Mutational analysis of a minibinder against a fungal lytic polysaccharide monooxygenase

A polar surface made largely of loops poses a chemical problem: its charged groups and amides are already well solvated, and a binder must compensate for the water it displaces. The site considered here lies on the chitin-binding type-4 domain of AA10 family lytic polysaccharide monooxygenase C from Mycosarcoma maydis.

Target sequence: HGYVTFPASRAYMCKQGQAKNCGEIQYEPQSVEAPKGLPFARKGDGQLCSAGLGQFSQLDRQGPSAWPTTKASGVHSFSWTFTAQHATTDFKYFITKANWDSSKTSGLSASDLESDPFLTVSMNGKAPPRTMNHDLSKAMPSRSGYHVVYAVWTVDNTANAFYQCLDL

Starting 63-residue minibinder: MRREQRRVLKELLRIYRKHREKFTPSKREFFEILVERFKKNGSLSEDDFDYLKYLYRKFKKYR

This is the structural model for those sequences.
Amino acid sequence: HGYVTFPASRAYMCKQGQAKNCGEIQYEPQSVEAPKGLPFARKGDGQLCSAGLGQFSQLDRQGPSAWPTTKASGVHSFSWTFTAQHATTDFKYFITKANWDSSKTSGLSASDLESDPFLTVSMNGKAPPRTMNHDLSKAMPSRSGYHVVYAVWTVDNTANAFYQCLDL
Amino acid sequence: MRREQRRVLKELLRIYRKHREKFTPSKREFFEILVERFKKNGSLSEDDFDYLKYLYRKFKKYR
């Protein structure tokens, strides 16, 4: 169990009160856990930010003003907090296509994202520390305007992964 | 603070043993981790205890 604290994920914004109308995710930002395969699995497509979890559907709210954003120019690393430190395969980060429809109001889908992650951090079955930073200084694609990063924490010893949306 | 944590945890354990099926697999996993963390350390962090209070509010109707 865990979540991205910087740039603040949608789940973390809900916990901190930076976003409104969050439902139960505000009490358990660490719990966006679903079967492996997102962002490209059929189940959960169009609902990537909730990972297809109906209990957290408020995370799928989309639009140019739906969520507070973090200025991409100030983002040099991704920071995680882990409330349960699972054996980990890797972390992958996907970003929206340069020409994606940033004004869409339908939920984030696989077609909005680049097909390859811009960063993969391998853990080789090791558990992360309680807090962890991933350096982006050489990996982050240049983008202008509103974009979403999809962070995937893949657990090694289960069929599940954890999913986070970061609005930049 | 530790007495309140122990009281809330005891009530949740009673509910959990009777109504385990009401908890999602993810909630069961994390709740059980927090039970072991409390047993080991004698206390929980503020964030861990906030999660237990949330579970209690959600499930207290099954007391």
């Amino acid at each position: 169990h865990g979540y991205v604290t910087f740039p603040a994920s949608r789940a973390y914004m809900c916990k901190q009160g930076q976003a409104k109308n969050c439902g139960e995710i505000q009490y358990e930002p660490q719990s966006v856990e679903a079967p492996k395969g997102l962002p490209f699995a059929r189940k959960g497509d169009g609902q990537l930010c909730s990972a297809g979890l109906g209990q957290f559907s408020q995370l799928d709210r989309q639009g140019p003003s739906a969520w507070p954003t973090t200025k991409a120019s100030g983002v040099h690393s991704f920071s995680w907090t882990f409330t349960a430190q699972h054996a980990t395969t890797d972390f992958k980060y996907f970003i929206t296509k340069a020409n994606w429809d940033s004004s869409k109001t339908s939920g984030l889908s696989a077609s909005d994202l680049e097909s390859d992650p811009f960063l993969t951090v391998s853990m080789n079955g090791k558990a992360p520390p309680r807090t962890m930073n991933h350096d982006l200084s050489k990996a982050m694609p240049s983008r202008s305007g509103y974009h979403v990063v999809y962070a995937v924490w893949t657990v090694d010893n289960t069929a599940n992964a954890f999913y986070q949306c970061l609005d930049l | 603070m530790r007495r309140e944590q122990r009281r809330v945890l005891k009530e949740l354990l009673r509910i959990y043993r009777k109504h385990r099926e009401k908890f999602t697999p993810s909630k069961r996993e994390f709740f059980e981790i927090l039970v072991e963390r409390f047993k080991k350390n004698g206390s929980l962090s503020e964030d861990d205890f906030d999660y237990l209070k949330y579970l209690y509010r959600k499930f207290k109707k099954y007391r």

All structures and the effects of all mutations are inferred by computation, not measured. Each round mutates the incumbent, the best design so far, and mutations are kept only when the variant replaces it. Residues belong to the binder unless marked as the target's.

Round 1 tests E29T+K58L. Glu29 in helix 2 lies near the like charge of target Glu33, and Lys58 in helix 3 forms a salt bridge with target Glu24. The double substitution is predicted to be about neutral for affinity. Thr29 only grazes target His1, as Leu58 does target Glu24, so relief of a repulsion may offset loss of an attraction. The starting design remains the incumbent.

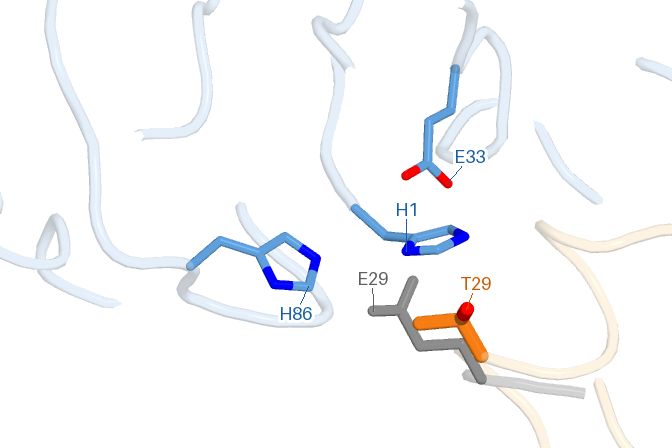
E29T, with the old side chain in gray, the new in orange, and target His1, Glu33 and His86 in blue. Throughout, dashed lines are the polar contacts of just the one model drawn; some don't hold up in repeat predictions, and the text doesn't count them.

Round 2 makes F30Y+R37T in helix 2. Phe30 rests against target His1, Gln30, Thr83 and Ala84, while Arg37 hydrogen-bonds to the backbone of target Thr83, near target Arg130. The prediction flags a possible large loss of affinity. The binder cannot be placed reliably, and the effects of the two mutations cannot be separated.

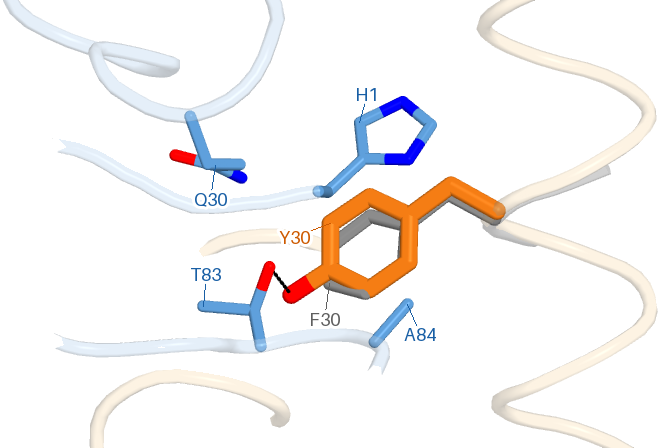
F30Y beside target His1, Gln30, Thr83 and Ala84.

Round 3, F30Y+E36R, changes the same ring along with Glu36, a helix 2 residue with no lasting target contact. Upon these mutations, the complex is expected to form less readily. Its geometry is again uncertain even with Arg37 retained, suggesting that the added hydroxyl may be unwelcome.

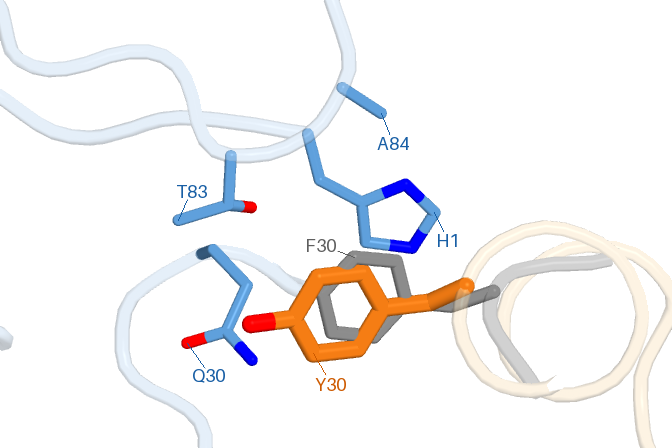
F30Y with target His1, Gln30, Thr83 and Ala84.

Round 4 introduces F30S+Y54R, replacing Phe30 and the helix 3 tyrosine that lies against target Glu24, Tyr27 and Glu28 and hydrogen-bonds to both glutamates. The computed outcome is a loss of binding. No dependable arrangement emerges, plausibly because two broad aromatic packing surfaces disappear together.

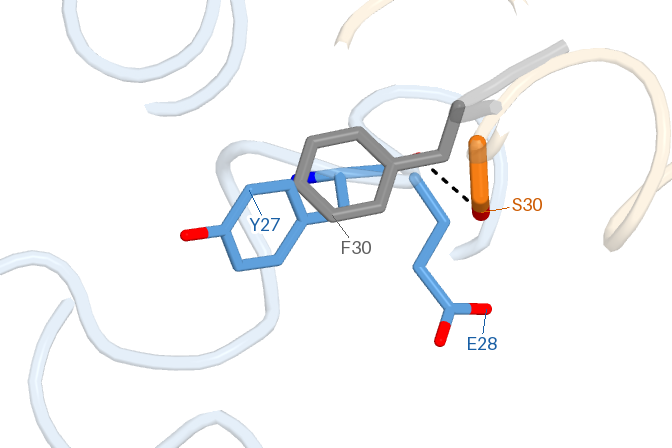
F30S with target Tyr27 and Glu28, the old binder superposed on the new pose.

Round 5 tests S26N+Y51F. Ser26 in helix 2 hydrogen-bonds to target His1 and Glu33, and Tyr51 in helix 3 leans on target Glu28. The variant is predicted to bind far better and becomes the incumbent. Asn26 hydrogen-bonds to target Gln55 and to the backbone of target Ser31 and Glu33, while Phe51 keeps the old ring's contact. Thr24 also engages target Gln55, and Lys27 gains a salt bridge to target Glu24. The longer amide, with separate donor and acceptor groups, probably links loops that serine cannot, although either mutation may contribute.

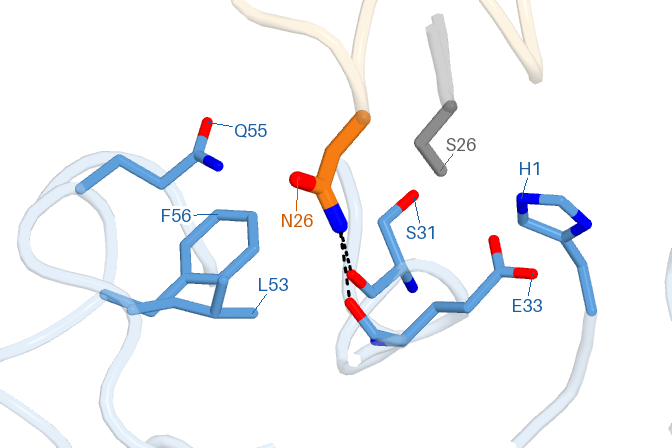
S26N among target His1, Ser31, Glu33 and Gln55.

Round 6, R37S+F51W, alters the arginine bonded to target Thr83 and the ring on target Glu28. The substitutions greatly reduce predicted affinity. No trustworthy placement results; serine may be too short to reach the backbone, tryptophan too bulky, or both.

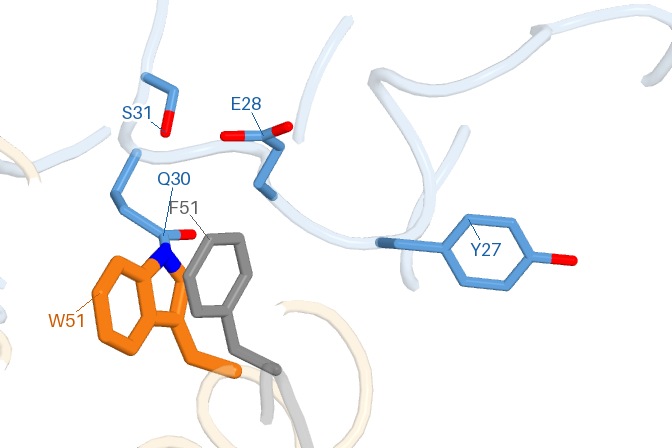
F51W near target Tyr27, Glu28, Gln30 and Ser31.

Round 7 makes I33F alone, where Ile33 in helix 2 brushes target His1, Ala84 and His86. The calculation flags a possible steep fall in affinity. Phe33 settles against target Ala84, which does not explain the loss, though a rigid ring may fit this space poorly.

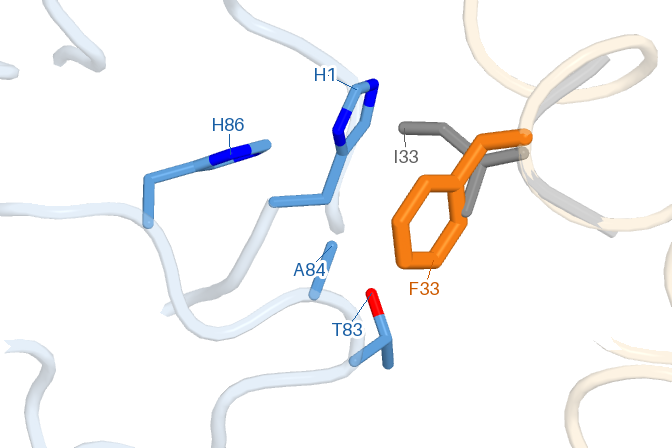
I33F beside target His1, Thr83, Ala84 and His86.

Round 8 tests E11A+K27Q. Glu11 in helix 1 has no regular target partner, whereas Lys27 in helix 2 forms salt bridges with target Glu24 and Glu28 and hydrogen-bonds to target Gln55. With these changes, the complex is predicted to form far less readily. Gln27 makes only a hydrogen bond to target Glu28, and Thr24 releases target Gln55. Removal of a positive charge between two carboxylates is the likelier cause.

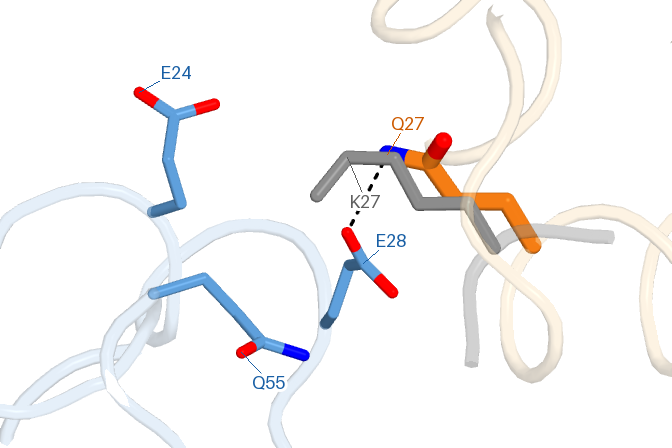
K27Q with target Glu24, Glu28 and Gln55.

Round 9, N26S+N41Y, replaces the asparagine bonded to target Ser31, Glu33 and Gln55, along with Asn41 in helix 2, which makes no persistent contact. The modelled outcome is a large loss of binding. Ser26 returns to target His1 and Glu33, the contacts gained by Thr24 and Lys27 in round 5 lapse, and Tyr41 finds no partner. Since Phe51 is still present, Asn26 probably matters greatly, although N41Y prevents a clean test.

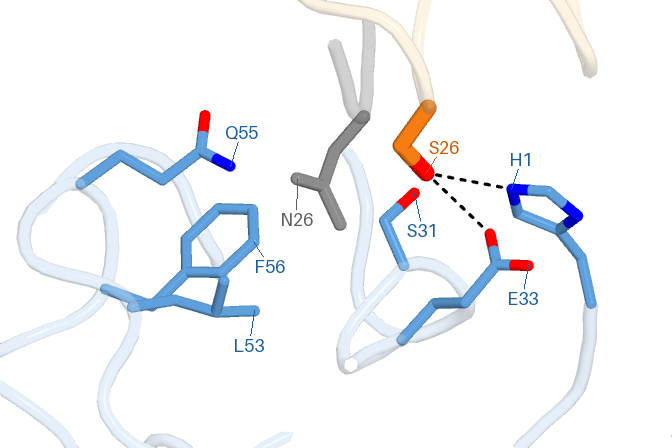
N26S among target His1, Ser31, Glu33 and Gln55.

Round 10, K27Q+F30Y, changes the lysine between target Glu24 and Glu28 and the ring on target His1, Gln30 and Thr83. The variant is expected to bind far worse. Tyr30 preserves the ring's contacts, but Gln27 meets target Glu28 without a salt bridge. The resemblance to round 8 suggests that the missing charge could suffice.

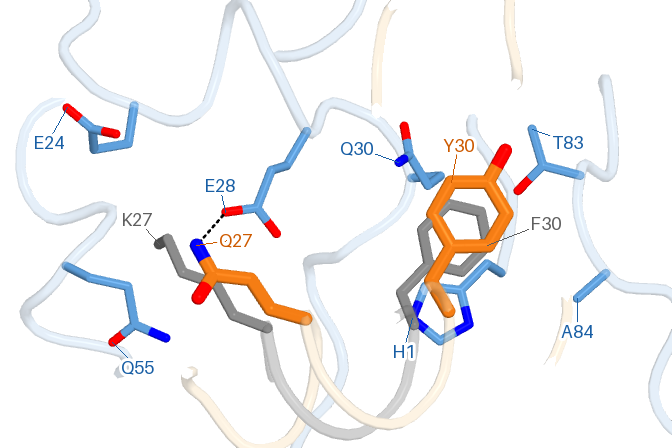
K27Q+F30Y with target His1, Glu24, Glu28, Gln30 and Thr83.

Round 11, K27N+D48L, replaces the same bridging lysine and Asp48, a helix 3 residue without a stable target contact. The substitutions sharply lower computed affinity. The binder's position is unresolved, but a short, neutral amide would be unable to restore either salt bridge.

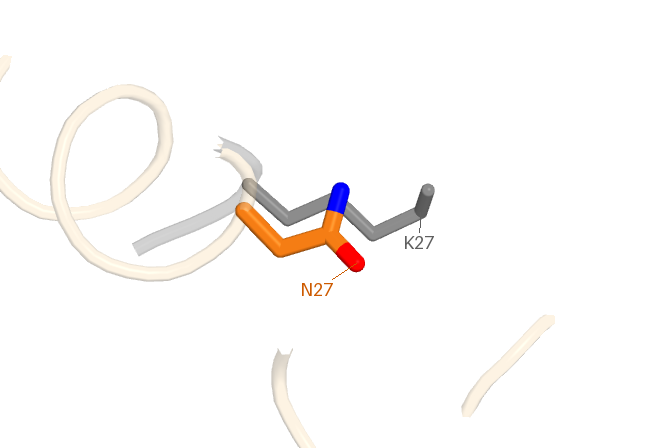
K27N, with the old binder superposed on the new pose.

Round 12 makes D47E in helix 3, where Asp47 forms a salt bridge with target Lys15. The prediction flags a possible slight gain in affinity, and the variant becomes the incumbent. Glu47 keeps the bridge and adds a hydrogen bond to target Tyr3, presumably through the reach of its extra methylene.

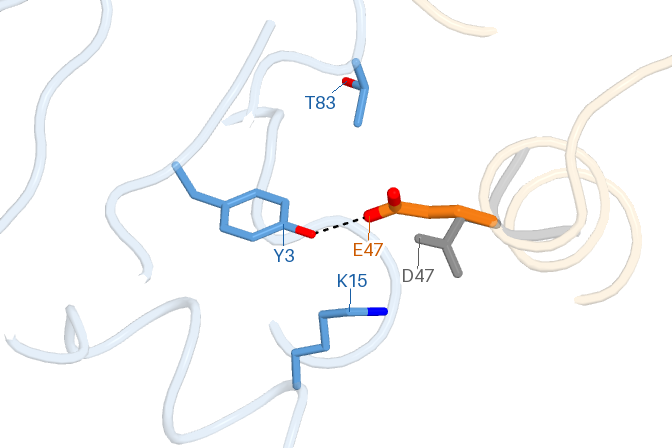
D47E near target Tyr3, Lys15 and Thr83.

Round 13, N26K+K27H, changes both the amide bonded to the target backbone and the lysine paired with target Glu24 and Glu28. Upon mutation, the modelled complex forms far less readily. It has no well-defined geometry. Lysine cannot mimic an amide's acceptor and histidine is mostly uncharged, so both sets of interactions may fail.

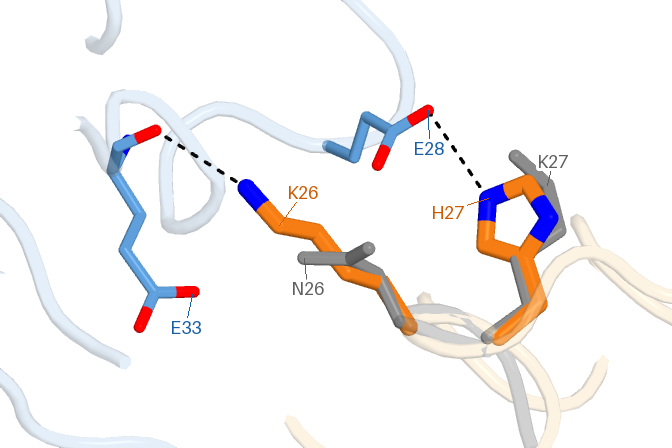
N26K+K27H with target Glu28 and Glu33, the old binder superposed on the new pose.

Round 14 tests T24E+I33Y. Thr24, in the loop before helix 2, hydrogen-bonds to target Gln55, and Ile33 lightly contacts target His1, Ala84 and His86. The predicted outcome is a large loss of binding. The binder's Glu24 still touches target Gln55 but lacks the hydrogen bond and approaches the like charge of target Glu24. Tyr33 lies on target Ala84, as Phe33 did, so aromatic bulk is again suspect.

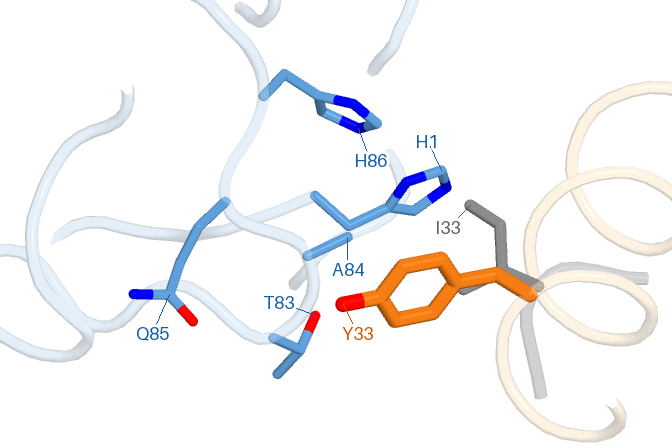
I33Y beside target His1, Thr83, Ala84, Gln85 and His86.

Round 15, T24D+Y54F, replaces the threonine bonded to target Gln55 and the tyrosine that now hydrogen-bonds to target Glu24 and rests on target Tyr27. The variant is predicted to bind better and becomes the incumbent. Asp24 keeps the bond to target Gln55 despite the nearby charge of target Glu24. Phe54 lies against target Glu24 and Tyr27, and Lys58 also packs against that glutamate. The hydroxyl thus seems dispensable, but neither mutation can be credited alone.

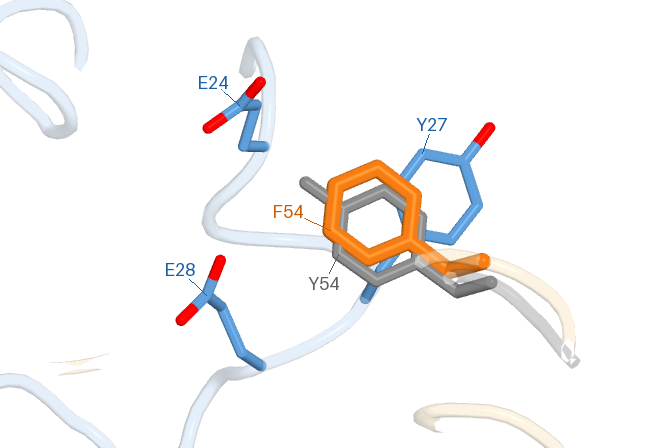
Y54F with target Glu24, Tyr27 and Glu28.

Round 16 makes R37S+E47D. Arg37 bonds to the backbone of target Thr83, and Glu47 now both touches and hydrogen-bonds to target Tyr3. The substitutions reduce expected affinity. Ser37 has no lasting contact, and Asp47 exchanges target Tyr3 for a salt bridge with target Lys15. Shorter reach at either position could be responsible.

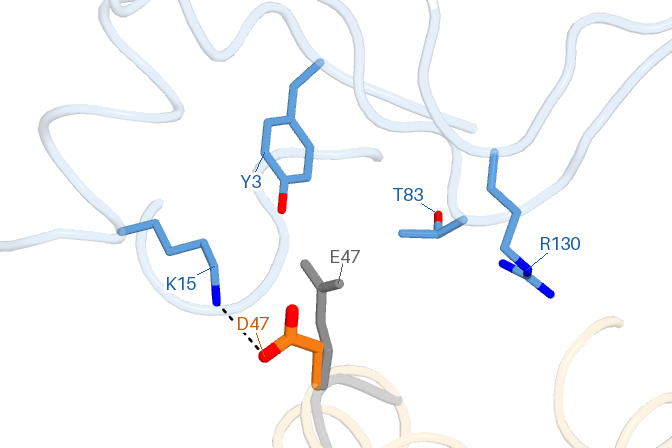
E47D near target Tyr3, Lys15, Thr83 and Arg130.

Round 17, F30Q+R37H, alters the ring on target His1, Gln30 and Thr83 and the arginine bonded to that threonine. The calculation flags a possible severe loss of affinity. No reliable pose is found, perhaps because helix 2 gives up aromatic packing and a long hydrogen-bond donor at once.

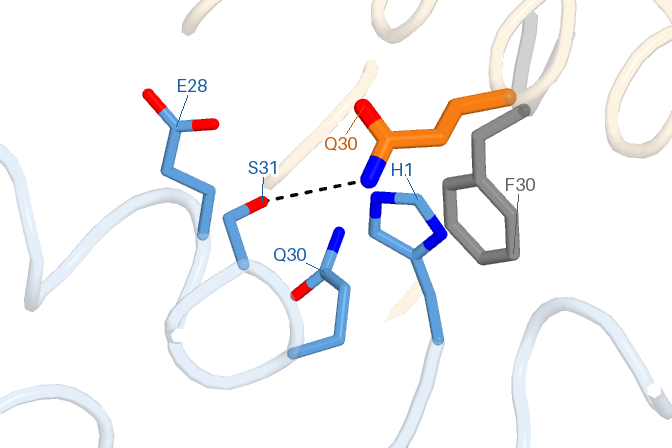
F30Q with target His1, Glu28, Gln30 and Ser31, the old binder superposed on the new pose.

Round 18 tests E29N, where Glu29 rests on target His1 close to target Glu33. After this mutation, the complex is predicted to form about as readily, and the incumbent stays. Asn29 only skims both residues, while Asn26 gains contact with target Leu53 and Phe56. As in round 1, removing the apparent repulsion seems to offer little net benefit.

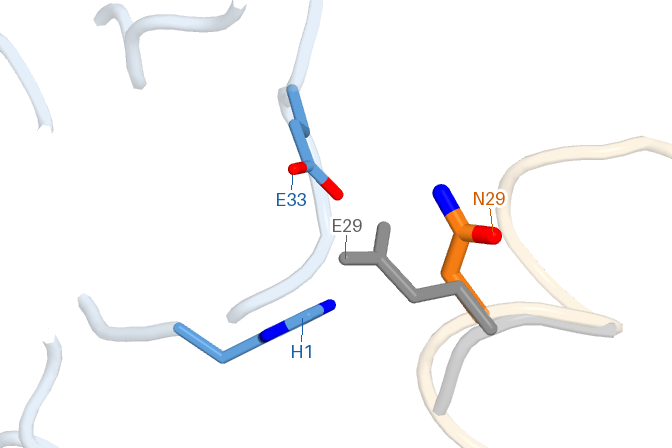
E29N beside target His1 and Glu33.

Round 19, R37T+N41E, replaces the arginine bonded to target Thr83 and the unengaged Asn41. The computed outcome is a large loss of binding. Thr37 makes no consistent contact, Glu41 scarcely reaches target Arg130, and Asp24 parts from target Gln55. The lost backbone bond is a plausible cause, since every variant lacking Arg37 fares worse, although each carries a second mutation.

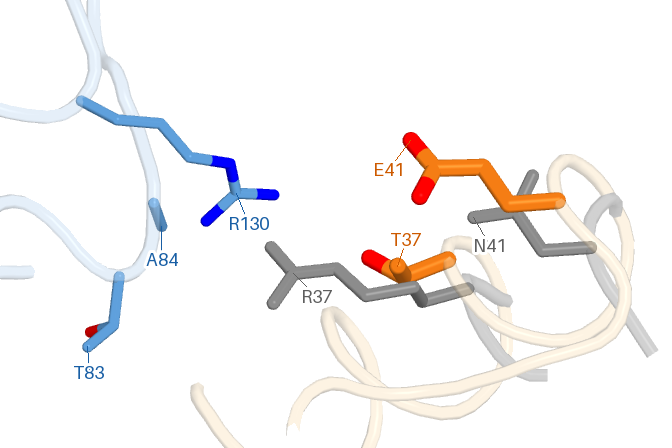
R37T+N41E near target Thr83, Ala84 and Arg130.

The best design overall carries T24D+S26N+D47E+Y51F+Y54F. It is predicted to bind far better than the starting design, and its interface is modelled with confidence.

Final sequence: MRREQRRVLKELLRIYRKHREKFDPNKREFFEILVERFKKNGSLSEEDFDFLKFLYRKFKKYR

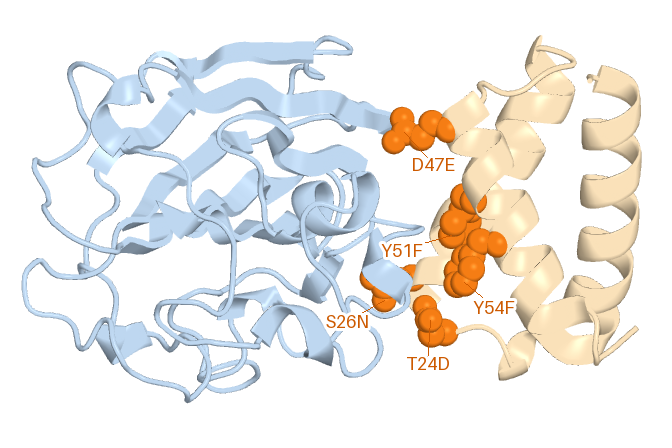
The final complex, with the target in pale blue, the binder in pale orange and the side chains changed from the start as orange spheres.

The predictions favor an interface carried by helix 2: an asparagine at 26 to bond with target Gln55 and the backbone of target Ser31 and Glu33, a positive lysine at 27 between target Glu24 and Glu28, a phenylalanine at 30 against target His1, Gln30 and Thr83, and an arginine at 37 reaching the backbone of target Thr83. In support, they favor phenyl rings at 51 and 54 over target Glu24, Tyr27 and Glu28, a short hydrogen-bonding residue at 24 facing target Gln55 and, slightly, glutamate over aspartate at 47 near target Tyr3. Position 29 appears tolerant. Although most of the evidence comes from paired mutations, the predictions argue against neutralizing position 27, replacing the amide at 26, adding polarity at 30, shortening 37 or placing an aromatic ring at 33.